User: The target is a putative quinol monooxygenase from Plasticicumulans sp.: MLTVIARIEARPEFAACLKQAMLALLAPTRAEPGCLAYELLESSDDPALIFFHERWADRDALEAHWQSAHLLAYRDATKGWIDRRELTVLRPVEP

The starting binder is a nanobody: QVQLQESGGGLEQPGGSLRLSCATSGVIVRNYLVGWYRQAPGKQRELVATFSRLGIAGYADFVEGRFTISRDNAKNTVYLQMNGLRPEDTAVYYCHADSPSYEDSDDEEYWGQGTQVTVSS

Co-folded model of the target and the binder:
């Protein structure tokens, strides 16, 4: 099981249209094999600071997601609206 | 020998309209993320509108529904239809083409030389 945290800093004047594109990503992503959770979150203090919080069954599911048509179309549409993007892939700490 | 050439700027009254064109050569414009930026004197260049390879448009909130970006693939040309012009829209408008990369990549990026839009106060 993998956890993914994506931190996205939007251009402030494009934050609203970015969030619309992000919302449209939710249903097709949640339908992917191995998607366990896919949440869109925003900072309570800064509407231009947005996060995806994701859980994936395994690396193969996550890599299939990264090649999905809906994600690639999303990235194509939104590249110019994002100032900074940081993605962290995490696993549970094992005893 | 990539060239982006803007035209269609000029002087207009408040509430008027202009259509900016960006003729491109040396690239196939459909393969690029295209957009319009503007820069007023003494201000930073700011993004106005984008048009993705798949035809998804996005606009800065200050556009407030007044502008429409479009692309004509057969003419290899990008447009910005500007309606409801205001004095604060006065700026040099630049056409921009960028390859869509996923992170901090500067793969291919092209700028036009700009076209002046002036809206009288």
């Amino acid at each position: 099981m993998l956890t993914v945290i994506a931190r996205i800093e939007a251009r402030p004047e494009f934050a609203a249209c970015l969030k619309q594109a992000m919302l449209a990503l939710l249903a097709p992503t949640r339908a992917e094999p191995g998607c366990l959770a896919y949440e869109l979150l925003e900072s309570s203090d800064d509407p231009a600071l947005i996060f995806f919080h994701e859980r994936w069954a395994d690396r193969d599911a996550l890599e299939a997601h990264w090649q999905s048509a809906h994600l690639l179309a999303y990235r194509d549409a939104t590249k110019g609206w994002i100032d900074r993007r940081e993605l962290t892939v995490l696993r549970p700490v094992e005893p | 020998q990539v060239q982006l050439q803007e035209s269609g700027g000029g002087l207009e009254q408040p509430g008027g309209s202009l259509r900016l064109s960006c003729a491109t050569s040396g690239v196939i414009v459909r393969n690029y993320l295209v957009g319009w930026y503007r820069q007023a004197p003494g201000k930073q260049r700011e993004l106005v509108a984008t048009f993705s390879r798949l035809g998804i448009a996005g606009y800065a909130d200050f556009v407030e529904g007044r502008f429409t970006i479009s692309r004509d693939n057969a003419k290899n040309t990008v447009y910005l239809q500007m309606n409801g012009l205001r004095p604060e829209d006065t700026a040099v408008y630049y056409c921009h083409a960028d390859s869509p990369s996923y992170e901090d990549s500067d793969d291919e990026e092209y700028w036009g030389q700009g076209t002046q839009v002036t809206v009288s106060s």

Where does it sit?

Expert: It covers the target's loop around Arg11 to Phe14 and a largely helical stretch from Leu72 to Trp81. All structures and affinity changes here are computed, and none has been checked by experiment. Numbering runs sequentially along each chain, without an antibody scheme.

User: What does A57T do?

Expert: A57T is expected to leave affinity about the same. In the binder's CDR2, alanine and threonine both only graze target Trp81. The parent sequence, meaning the best design so far, stays.

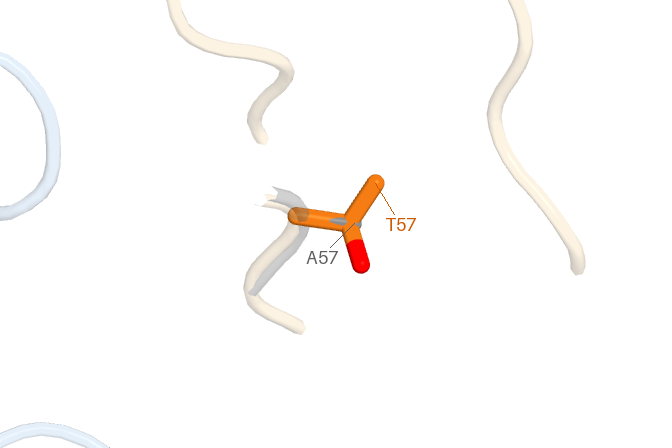
A57T, with no target residue near enough to draw; close-ups show old side chains gray, new ones orange and target residues blue. Dashes in these pictures mark polar contacts in a single prediction; the text follows the consensus of the predictions, so the two can differ.

User: And P100L?

Expert: This swap is expected to reduce affinity. In CDR3, leucine rests against target Lys79, which proline only brushes, but binder Leu33 loses its packing there. The exchange may be a poor one, or the loop may need proline's rigidity.

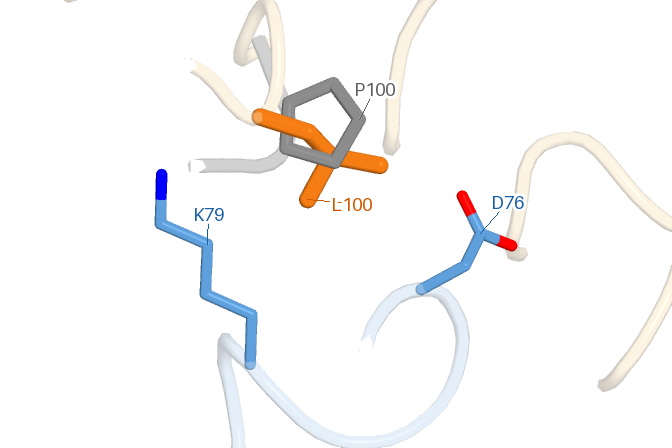
P100L beside target Asp76 and Lys79.

User: What about L33F with G58S?

Expert: The pair is expected to reduce affinity greatly. In the parent, CDR1's Leu33 lies against target Lys79, and CDR2's Gly58 skims target Phe14 and Trp81. The mutant cannot be placed reliably. Both swaps add bulk, but this comparison cannot separate them.

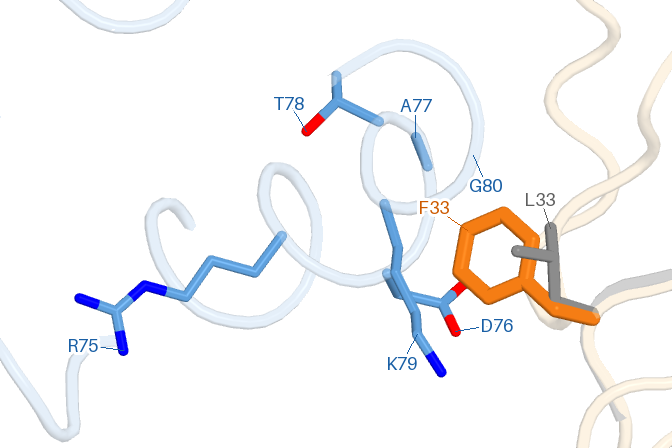
L33F overlaid on the parent's pose, with target Arg75 through Gly80.

User: How does D98E fare?

Expert: Predicted affinity hardly moves. Either acid in CDR3 forms a salt bridge with target Lys79, so the extra length seems tolerated. Nearby, binder Leu54 replaces Arg53 in packing against target Asp76.

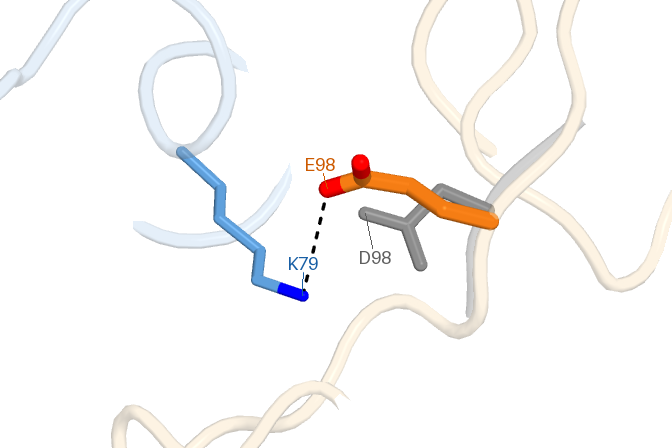
D98E with target Lys79.

User: And Y102H?

Expert: No real change in affinity is expected. Binder Tyr102 leans on target Leu72, while histidine finds no lasting partner, suggesting that this CDR3 contact contributes little.

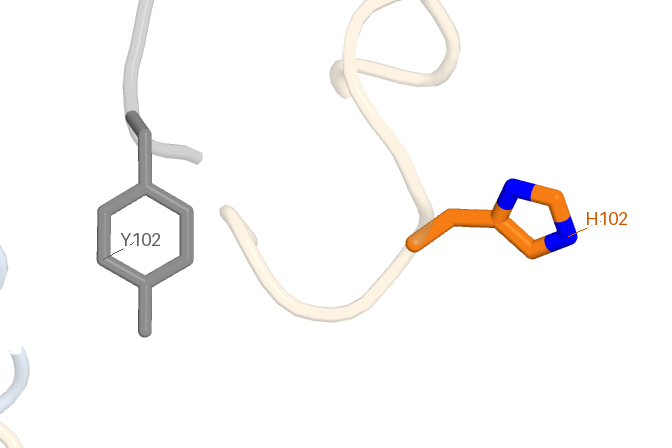
Y102H, the old binder overlaid on the new pose, with no target residue in drawing range.

User: What does I56Y do?

Expert: I56Y is expected to enhance affinity, and this mutant becomes the parent sequence. Both CDR2 side chains sit against target Ala77. Binder Leu54 takes over Arg53's packing against target Asp76, and binder Ser52 eases off Ala77. A broad ring may cover the small alanine better, though the contacts don't settle this.

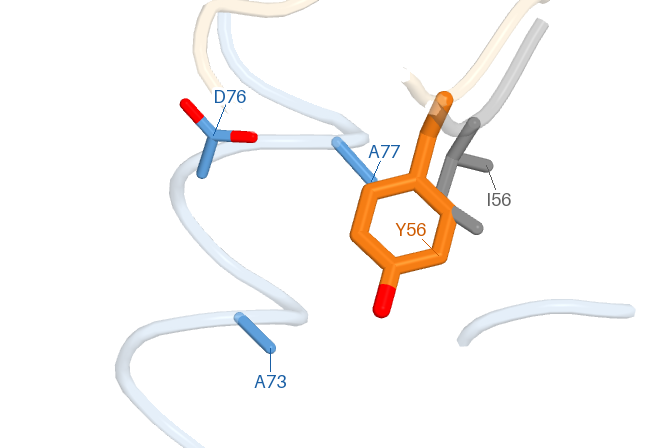
I56Y with target Ala73, Asp76 and Ala77.

User: What about S52M with D98L?

Expert: A large loss of affinity is predicted, and no dependable pose emerges. Binder Ser52 hydrogen-bonds to target Asp76, and methionine lacks its hydroxyl. Leucine removes a negative charge near target Lys79, although binder Asp98 makes only glancing contact in this parent. Either swap could be responsible.

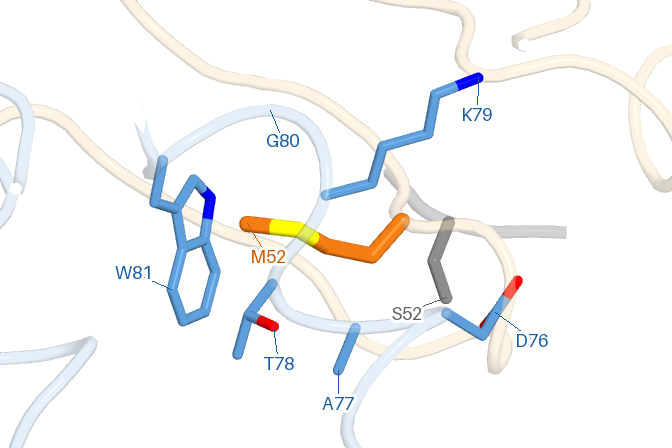
S52M overlaid on the parent's pose, with target Asp76 through Trp81.

User: And S52T with A57I?

Expert: Together they are expected to reduce affinity sharply, leaving the pose uncertain. Threonine keeps a hydroxyl, but its extra methyl may crowd target Asp76. Isoleucine also adds bulk near target Trp81, so the cause isn't isolated.

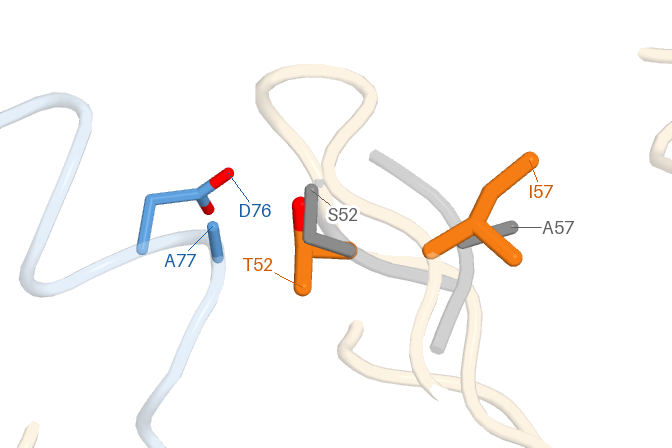
S52T and A57I overlaid on the parent's pose, with target Asp76 and Ala77.

User: How about Y56I with S99D?

Expert: This combination is expected to reduce affinity. Binder Ile56 still meets target Ala77, and the neighboring packing reverts to its starting arrangement. Binder Asp99 keeps serine's backbone hydrogen bond to target Lys79. Losing the tyrosine could explain the decline, leaving S99D's own effect unclear.

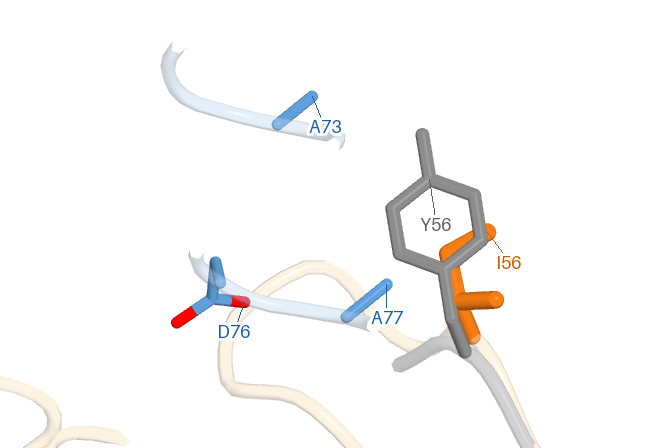
Y56I with target Ala73, Asp76 and Ala77.

User: What does G58S do alone?

Expert: It is expected to reduce affinity severely, with no reliable placement of the binder. Its Gly58 lies close to target Phe14 and Trp81, where a side chain may not fit; alternatively, the backbone may need glycine's flexibility. This swap could account for the earlier result with L33F, whose own effect remains unknown.

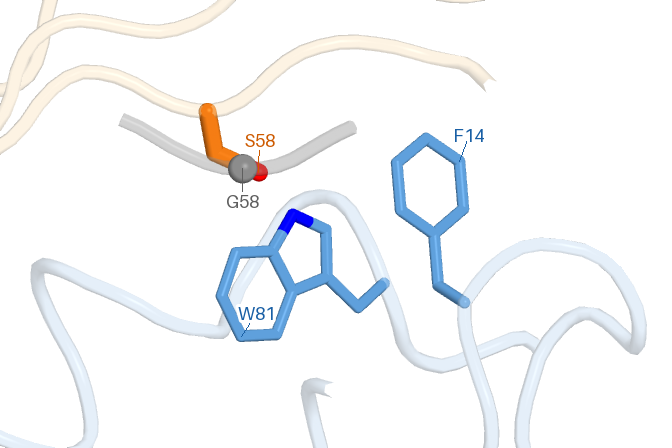
G58S with target Phe14 and Trp81.

User: And T50G with Y59F?

Expert: Predicted affinity falls steeply, and the pose becomes uncertain. Glycine removes the side chain of binder Thr50, a hydrogen-bond partner of target Trp81. Phenylalanine lacks the hydroxyl of binder Tyr59, which lightly touches target Glu13, Phe14 and Cys17. Losing the hydrogen bond is a plausible but unproven cause.

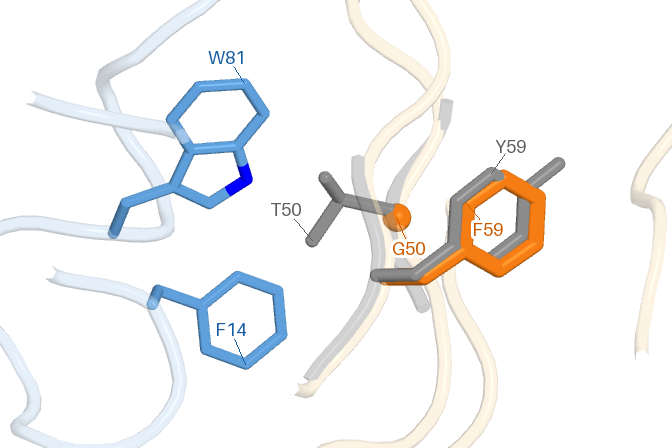
T50G and Y59F overlaid on the parent's pose, with target Phe14 and Trp81.

User: What about S99R?

Expert: S99R is expected to reduce affinity. The backbone hydrogen bond to target Lys79 disappears and arginine finds no stable partner, although binder Ala60 gains packing against target Glu13. A long, positive side chain may sit poorly near the lysine.

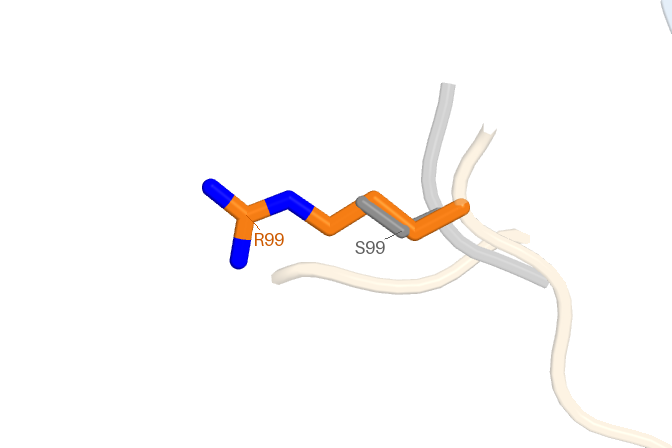
S99R, with no target residue close enough to show.

User: And P100I?

Expert: Much lower affinity is expected. In this parent Pro100 presses against target Lys79, whereas isoleucine only grazes it and Asp76. A new salt bridge from binder Asp107 to Lys79 apparently cannot compensate. Since leucine also fares worse, proline probably helps shape CDR3.

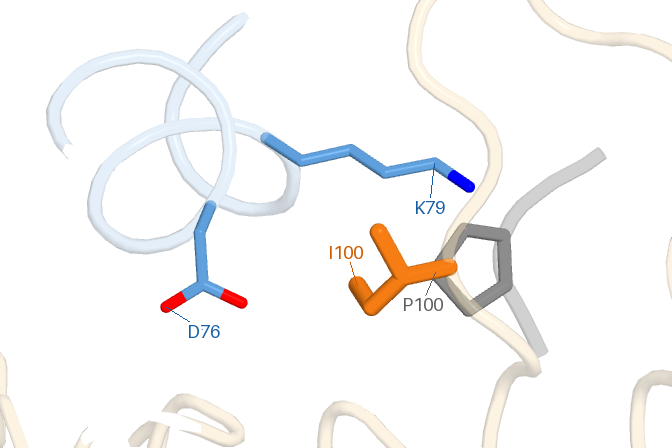
P100I with target Asp76 and Lys79.

User: How do R53K and A57Y fare together?

Expert: Affinity is expected to stay roughly level. Binder Lys53 retains the backbone hydrogen bond to target Asp76, and Tyr57, like alanine, only brushes target Trp81. Binder Tyr56 gains contact with target Ala73, without evident benefit. Neither swap is kept.

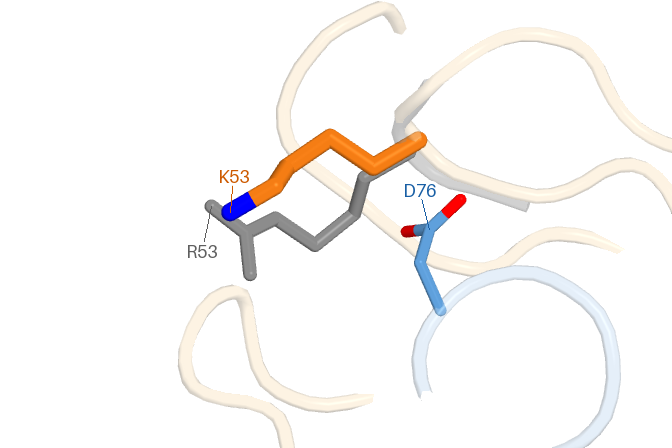
R53K with target Asp76.

User: And S52N with P100Q?

Expert: This mutant is expected to reduce affinity greatly, and its position on the target is unresolved. In the parent, Ser52 hydrogen-bonds to target Asp76 and Pro100 rests on target Lys79. Asparagine may be too large for serine's place, and glutamine may loosen CDR3. Every mutant replacing Ser52 fares badly, but each carries a second swap that could be responsible.

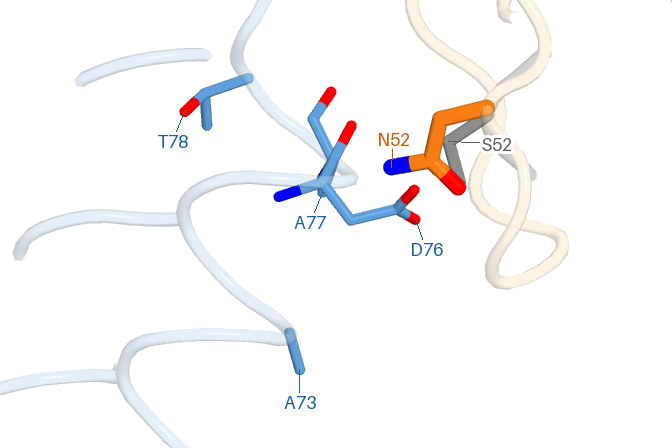
S52N overlaid on the parent's pose, with target Ala73, Asp76, Ala77 and Thr78.

User: What about S101T with Y102W?

Expert: The pair is expected to enhance affinity, and both swaps enter the parent sequence. Binder Tyr102 has no persistent contact in the preceding parent, but tryptophan lies against target Lys79, Ile82 and Arg85. Its large ring plausibly suits isoleucine and the carbon stems of the charged residues. Binder Glu103 also gains a salt bridge to target Arg75. Binder position 101 only skims Lys79 either way, so tryptophan is the likelier contributor, though no mutant isolates it.

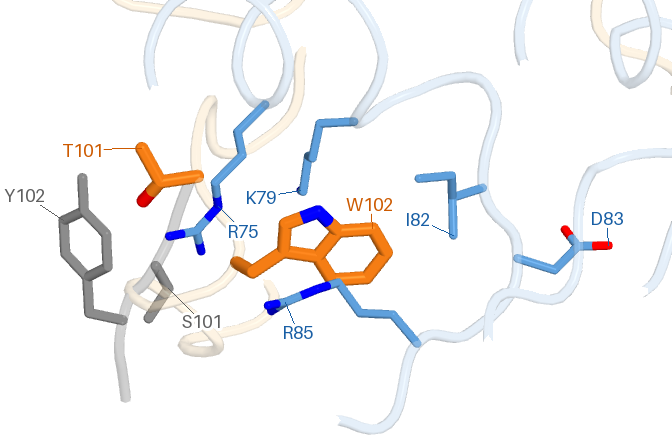
S101T and Y102W, the old binder overlaid on the new pose, with target Arg75, Lys79, Ile82, Asp83 and Arg85.

User: And L54F?

Expert: L54F is expected to reduce affinity greatly. In CDR2, phenylalanine keeps packing against target Asp76 and reaches Ala73, but loses leucine's backbone hydrogen bond to Asp76. Binder Arg53 gains packing and a salt bridge with Asp76, and binder Ser52 meets target Ala77. Farther away, binder Tyr37 loses its hydrogen bond to target Arg11, and Trp102 leaves target Arg85. The ring may tilt the binder, gaining local contacts at the expense of distant ones.

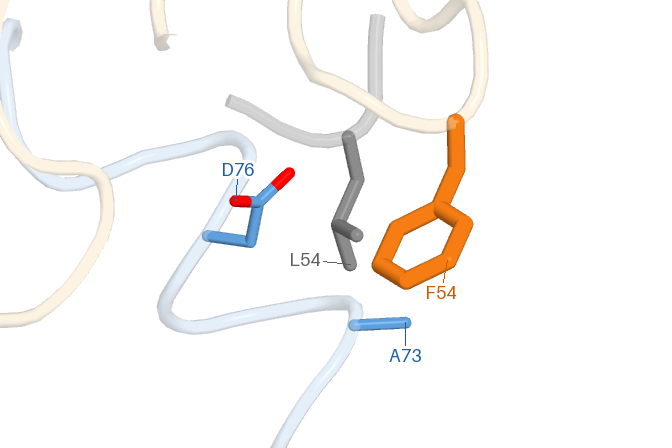
L54F with target Ala73 and Asp76.

User: Which design is best overall?

Expert: The one carrying I56Y, S101T and Y102W, which has a confidently modelled interface and is expected to enhance affinity greatly over the start: QVQLQESGGGLEQPGGSLRLSCATSGVIVRNYLVGWYRQAPGKQRELVATFSRLGYAGYADFVEGRFTISRDNAKNTVYLQMNGLRPEDTAVYYCHADSPTWEDSDDEEYWGQGTQVTVSS

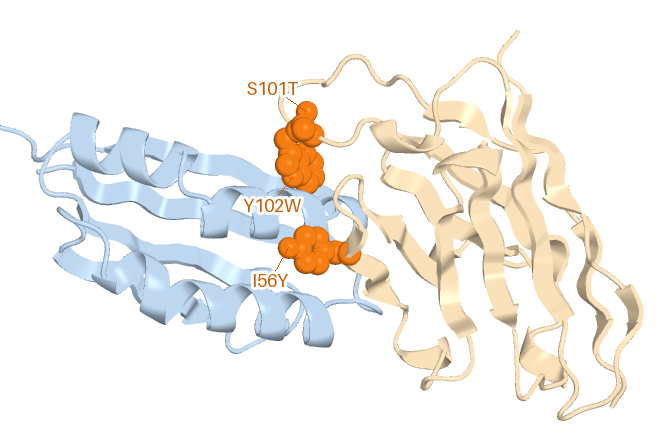
The final complex, target pale blue and binder pale orange, with I56Y, S101T and Y102W as orange spheres.

User: What does this target want from a binder?

Expert: The predictions favor a CDR2 fitted closely to the target helix: small, polar Thr50 and Ser52 hydrogen-bonding to target Trp81 and Asp76 respectively, Leu54 against Asp76, aromatic Tyr56 over Ala77, and glycine at 58. In CDR3, they favor an acid at 98, Ser99 and Pro100 around target Lys79, then Thr101 paired with the large Trp102, and Glu103 facing target Arg75. Binder Leu33 also supports Lys79, while framework Tyr37, Leu47 and Ala60 through Phe62 hold the target's Arg11 to Phe14 loop.

They disfavor serine at binder position 58, phenylalanine at 54, arginine at 99, and leucine or isoleucine at 100. Replacing Thr50 or Ser52 looks risky, though that evidence comes only from paired swaps. Position 57 appears to accept threonine or tyrosine, and 53 lysine, without predicted gain.